# Reading a minibinder interface, mutant by mutant

The starting design is a 93-residue minibinder that meets its target, a DUF2442 domain-containing protein from Herbaspirillum, mainly through an N-terminal loop and its second helix.

Target (possibly one domain of the protein): MRWEVVELKQCGKYALQVRFRDGMEGSVRFLPSFFRGVFAELQDPAQFSRVRLVDGVVTWPGELDLAPDAMHDEIKRNGQWLLA

Starting design: SNSLPDAMPPANPTPEEIEEYRKATKERLEEAIEKYDDIEDLKARVKWYKKRGERVLKLSLPEGSKDFKKLKKEFKKDFDELEKKVKEKEKKQ

Here is the predicted structure of the unmutated complex.
């Protein structure tokens, strides 16, 4: 699908650069307030850096993921996805 | 912003938090079905969230519990309705 992620790079302490199947690119940035609940451990930079692609989905160990269609929609609207 | 459908629910969510996730997911998909005309895209979105909902239940509740069975039935009802809406939109094109 056009909103599947095909390239992922960490481009800052709490920032990702992504490219989608349709060629669109954008950033995903994380404010400290996002790191709650299941995402709390990702505030540790060593854990955050374990991000990878699984079948077009931005994923961390423990089956933590970000919805790729929502990511695509938000980046299309605002140029980036800011998670708080 | 409703970030729950965009990411996994909290660790060890209560049945109420899973219910909120279910409702938010349904609402987001209904908005997508209204907004977008690409039927294959809509089918893929519904399928993706259906599989994610199954994963949420399995990770969050003991299989066979009353809460698990109730929420599984409610998720199924929602996704059956969403699949029907996509099919209805397809027929109008």

The binder's loop lies along target V38, F39, D65, A67 and W81. Its second helix faces the target's N-terminus, a nonpolar patch (V57, A67, P68) and the acidic residues E63, D65, D69 and D73.

All structures and outcomes here are computed, with a predicted interface score standing in for experiment. Each mutant is built on the best design so far, called the reference, and compared with it. Mutations always refer to the binder.

## 1. M8H/R45K

Problem: What follows from putting histidine in the loop and lysine in the second helix?

Solution: The mutant ranks lower. H8 rests on target V38 and F39, whereas M8 lay against D65. K45 keeps the salt bridge to target D69 but loses arginine's bridge to D73. Either mutation could be responsible.

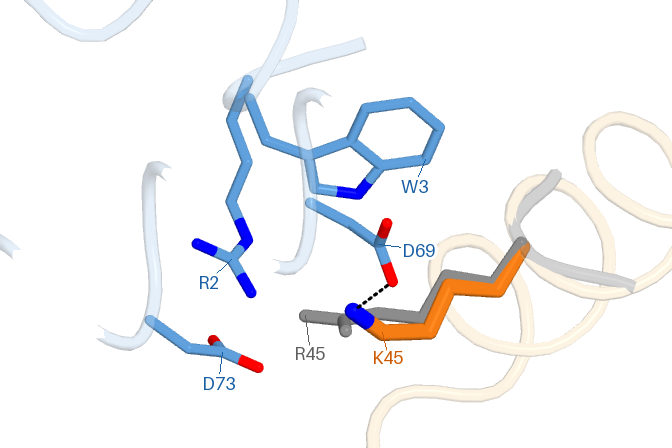
R45K near target R2, W3, D69 and D73, with the old side chain gray, the new one orange and target residues blue. The close-ups each come from a single predicted structure, whose polar contacts are dashed; the description keeps to bonds found in a majority of the models.

## 2. W48L

Problem: Can leucine replace tryptophan in the second helix?

Solution: Predicted affinity is far lower. W48 covers target V57, A67 and P68, while leucine touches W3 and P68 and leaves V57 and A67. It is probably too small to span this nonpolar patch.

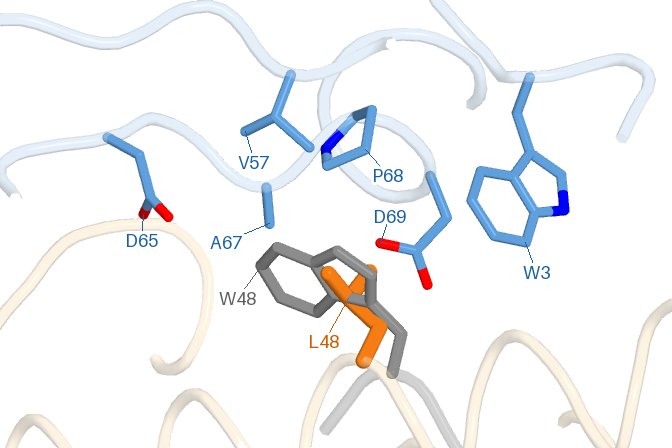
W48L with target W3, V57, A67 and P68.

## 3. W48F

Problem: How does phenylalanine fare at the same position?

Solution: It is inferior by the score. F48 retains the contacts with target V57, A67 and P68, but binder R45 loses its salt bridge to D73. The smaller ring may seat the helix differently.

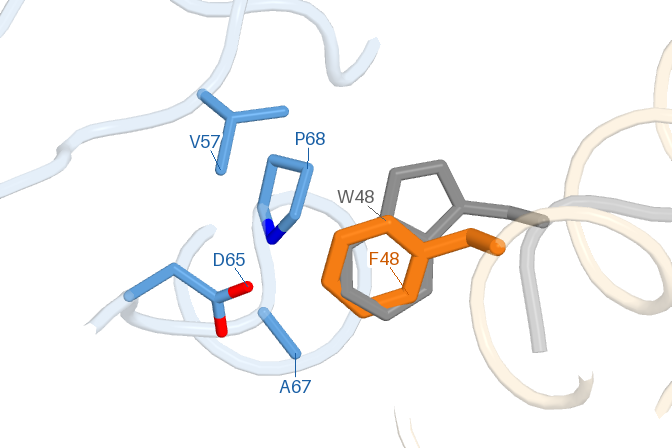
W48F with target V57, A67 and P68.

## 4. P10Y

Problem: What does tyrosine do in place of this loop proline?

Solution: P10Y ranks higher and becomes the reference. Both residues only graze target V38, while binder R52 gains a hydrogen bond to the backbone of target D65. The benefit may be indirect, through the way the loop settles.

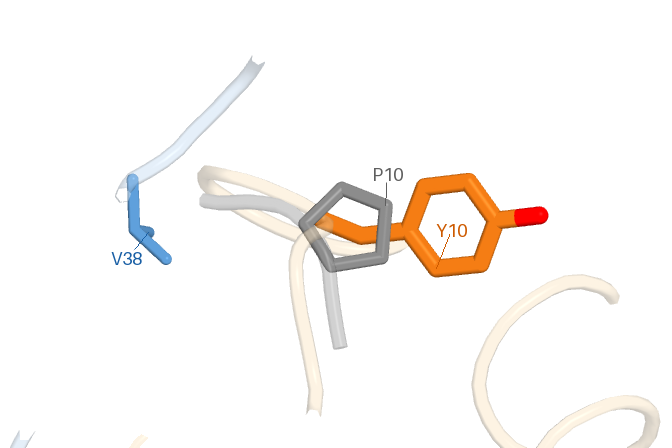
P10Y beside target V38.

## 5. A44G

Problem: What happens when this helix position loses its methyl group?

Solution: The mutation is predicted to strengthen binding and joins P10Y in the reference. Alanine presses against target M1 and W3, which glycine hardly touches. Glycine usually destabilizes helices, but here it may relieve crowding.

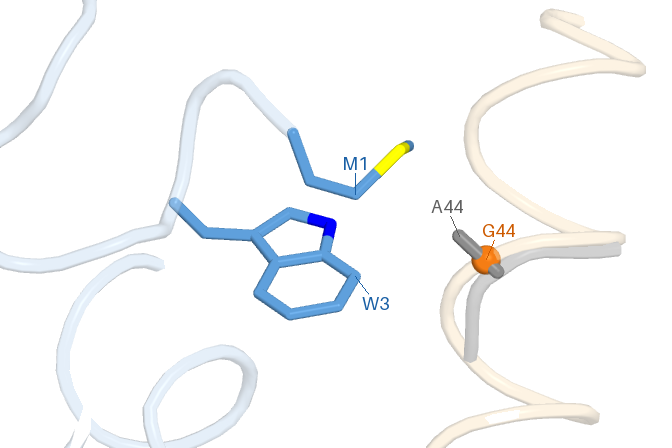
A44G beside target M1 and W3.

## 6. P5F

Problem: Does phenylalanine suit this position early in the loop?

Solution: The mutant ranks far lower. Like proline, F5 only brushes target A67. Binder A11 gains contact with target V38, but binder P9 loses its backbone hydrogen bond to V38 and its packing against F39. The rigid P5 may keep the loop aligned.

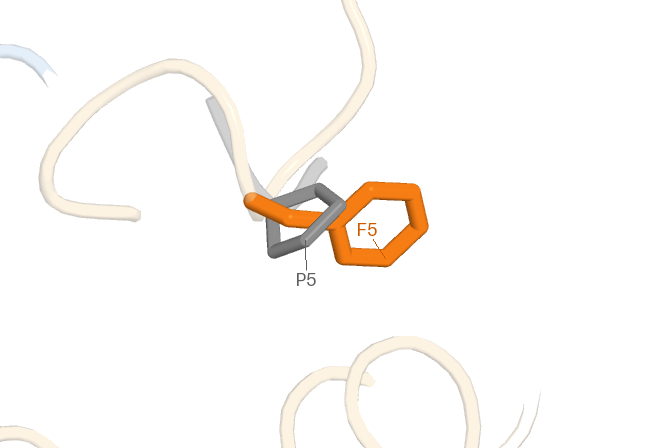
P5F, with no target residue close enough to be drawn.

## 7. D41A

Problem: Can alanine stand in for aspartate in the second helix?

Solution: D41A is expected to hurt greatly. D41 hydrogen-bonds to target W3, which alanine's side chain cannot do. The mutant has no reliable predicted placement, so its contacts are unknown.

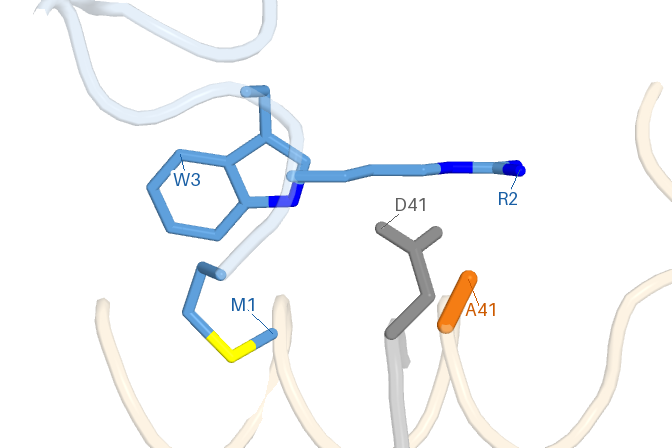
D41A with target M1, R2 and W3.

## 8. R45K

Problem: How does lysine at 45 perform on its own, in the current reference?

Solution: It is far inferior by the score. K45 still contacts target W3 and pairs with D69, but the D73 salt bridge disappears. Binder Y36 also lets go of D73, and P9 of F39, although D6 gains contact with target A70. Arginine's broad guanidinium group seems better able to span D69 and D73.

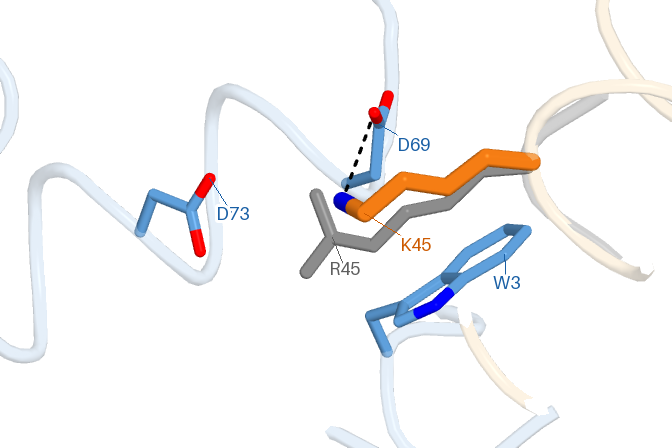
R45K with target W3, D69 and D73.

## 9. W48V

Problem: What is the effect of valine at 48?

Solution: Predicted affinity drops sharply. In this reference W48 lies against target W3, V57, A67 and P68, whereas the mutant cannot be placed with confidence. Together with leucine and phenylalanine, this suggests that the site favors a large aromatic surface.

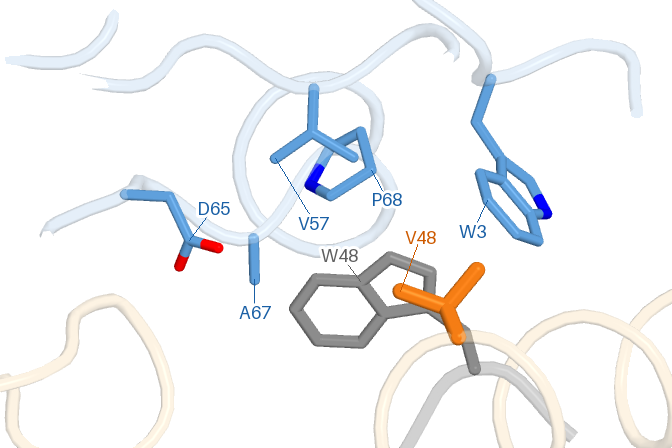
W48V with target W3, V57, A67 and P68.

## 10. R52K

Problem: Are arginine and lysine interchangeable at helix position 52?

Solution: R52K ranks far lower. Lysine keeps the salt bridge to target D65 but loses the hydrogen bond to its backbone. The binder shifts, with its D6 leaving target A67 and W81 and its P9 losing the backbone bond to V38. Charge alone appears insufficient.

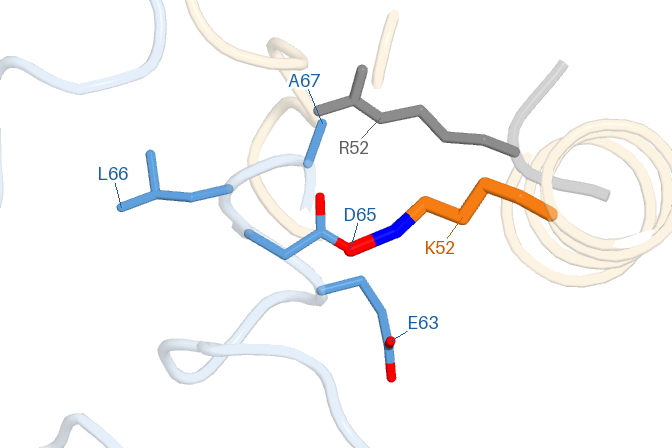
R52K with target E63, D65, L66 and A67.

## 11. D41V

Problem: How does a branched, nonpolar residue fare at 41?

Solution: Valine is predicted to weaken binding greatly, and no dependable arrangement emerges. Although close to aspartate in size, it cannot supply the side-chain hydrogen bond to target W3.

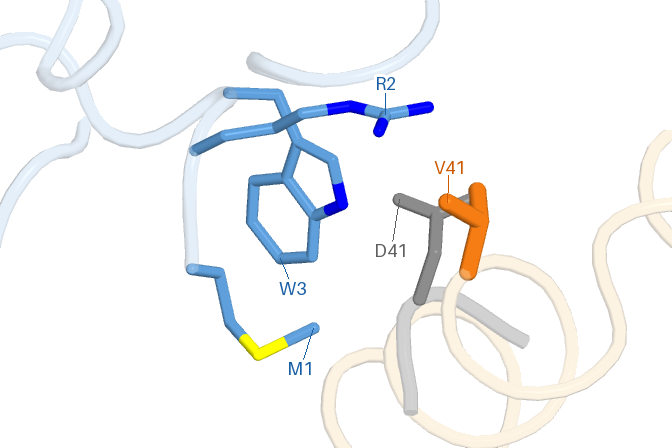
D41V with target M1, R2 and W3.

## 12. P5W

Problem: What does tryptophan do at loop position 5?

Solution: The mutant is far inferior by the score. W5 merely skims target A67 and A70. Binder M8 gains packing and a backbone bond with target D65, and A11 meets V38, but P9 again loses its hold on V38 and F39. Both aromatic replacements seem to rearrange the loop unfavorably.

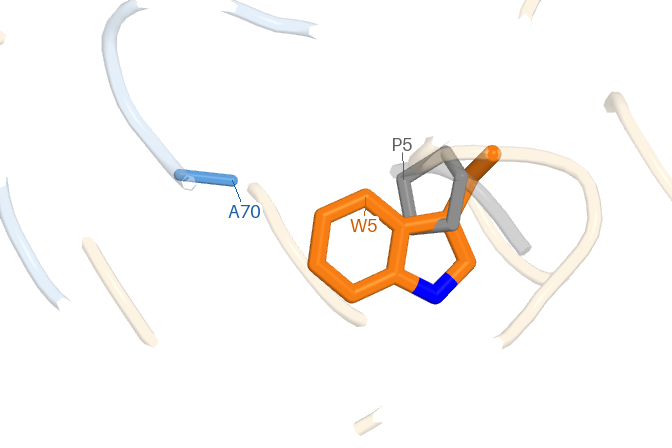
P5W near target A70.

## 13. R52L

Problem: Can leucine serve at 52?

Solution: Predicted affinity is much lower, and the binder's position becomes uncertain. Leucine can form neither arginine's salt bridge to target D65 nor its hydrogen bond to that residue's backbone, which probably explains the drop.

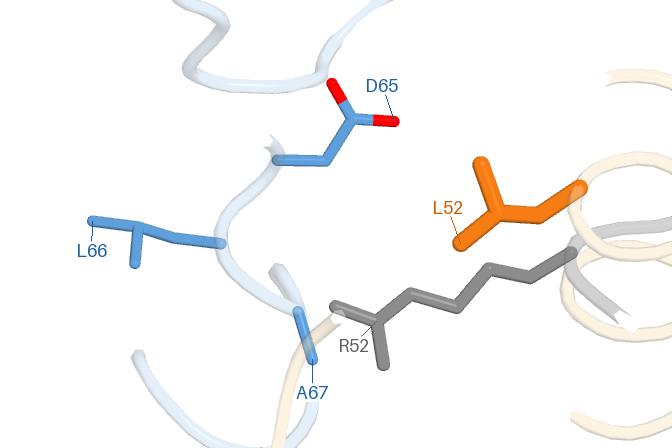
R52L with target D65, L66 and A67.

## 14. D41Y

Problem: What about tyrosine at 41?

Solution: It ranks far lower, with no trustworthy model of the complex. Tyrosine can hydrogen-bond, but it is bulky and uncharged. All three replacements point to a preference for a short, acidic partner for target W3, next to the positive R2.

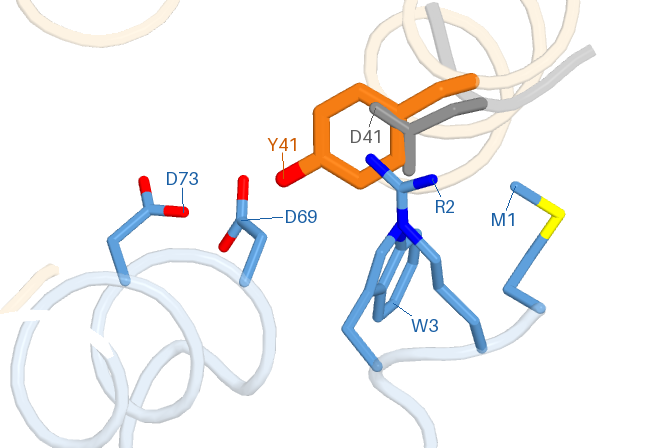
D41Y with target M1, R2, W3, D69 and D73.

## 15. R45Y

Problem: How does an aromatic ring compare with arginine at 45?

Solution: R45Y is expected to hurt badly, and its placement is unresolved. A ring might pack against target W3, but it cannot make arginine's salt bridges to D69 and D73. With the lysine result, this suggests that both charge and shape matter.

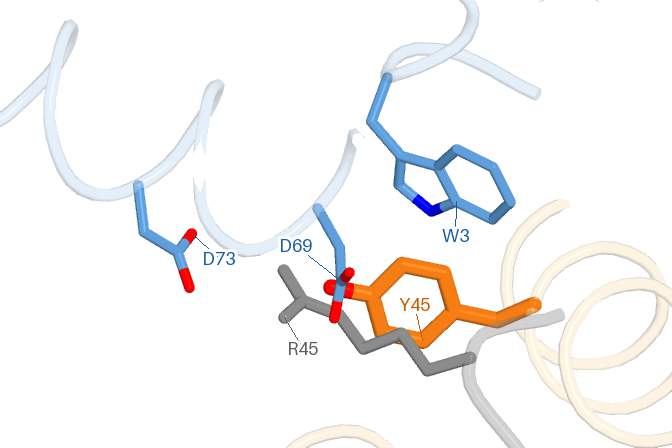
R45Y with target W3, D69 and D73.

## 16. S3N/G53S

Problem: What comes of pairing asparagine near the N-terminus with serine in the second helix?

Solution: Predicted affinity is higher, and both mutations enter the reference. S3 has no lasting target contact, whereas N3 packs against target F34 and hydrogen-bonds to R36 and the A84 backbone. Position 53 makes no stable contact either way. The asparagine amide is a plausible contributor, but neither mutation is tested alone.

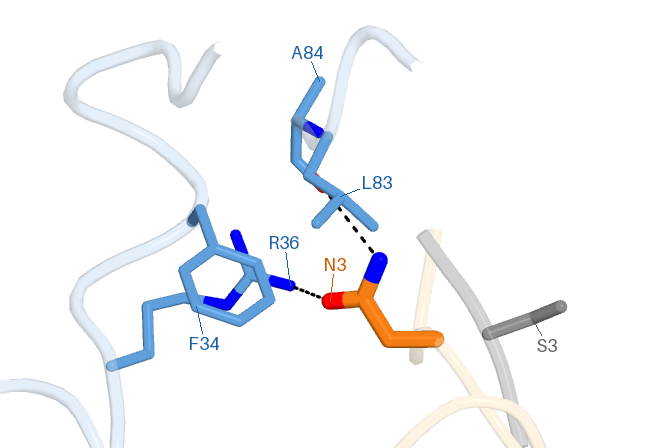
S3N with target F34, R36, L83 and A84.

## 17. Y36K

Problem: Can lysine replace the loop tyrosine ahead of the second helix?

Solution: Y36K is predicted to weaken binding substantially. Y36 hydrogen-bonds to target D73, which lysine scarcely reaches despite its opposite charge. Binder P9 also loses its contacts with target V38 and F39. The rigid ring may position a hydrogen-bond donor better than a flexible chain does.

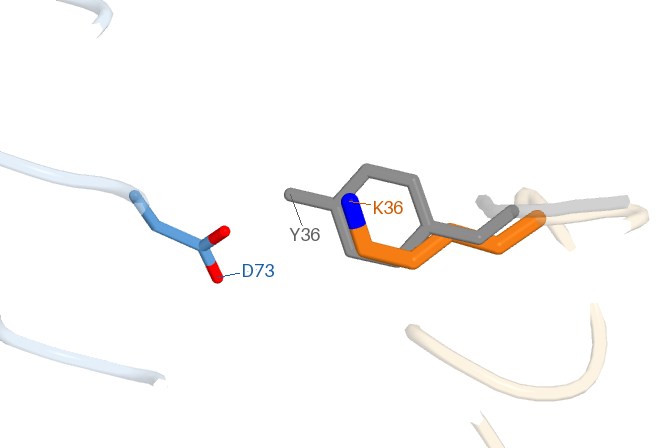
Y36K beside target D73.

## The final design

The best design carries S3N/P10Y/A44G/G53S. It ranks far higher than the start, and its interface is predicted with confidence.

Final sequence: SNNLPDAMPYANPTPEEIEEYRKATKERLEEAIEKYDDIEDLKGRVKWYKKRSERVLKLSLPEGSKDFKKLKKEFKKDFDELEKKVKEKEKKQ

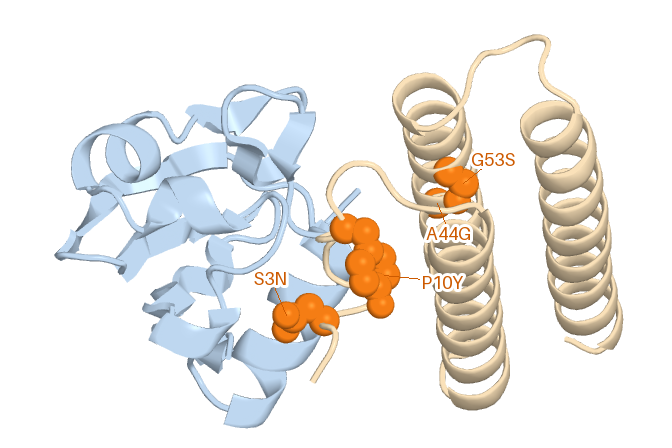
The final complex, with the target pale blue, the binder pale orange and side chains that differ from the start as orange spheres.

## What this target wants

The predictions favor arginine at binder position 45, spanning target D69 and D73, and at 52, engaging D65. They favor tryptophan at 48 over the target's nonpolar patch, aspartate at 41 against W3 and R2, and tyrosine at 36 bonding to D73. Glycine is preferred to alanine at 44, beside target M1 and W3. Binder Y49 and R55 also contact the target's acidic residues, but are untested.

In the N-terminal loop, the predictions favor proline at 5, tyrosine at 10 and, alongside S53, asparagine at 3. Binder D6 and P9 tie this loop to the target backbone at A67 and V38.

The changes to avoid, by these predictions, are smaller residues at 48, nonpolar or bulky ones at 41, aromatic ones at 5 and uncharged ones at 45 or 52. Lysine is also disfavored at 36, 45 and 52: on this acidic surface, hydrogen-bond geometry appears to matter along with charge.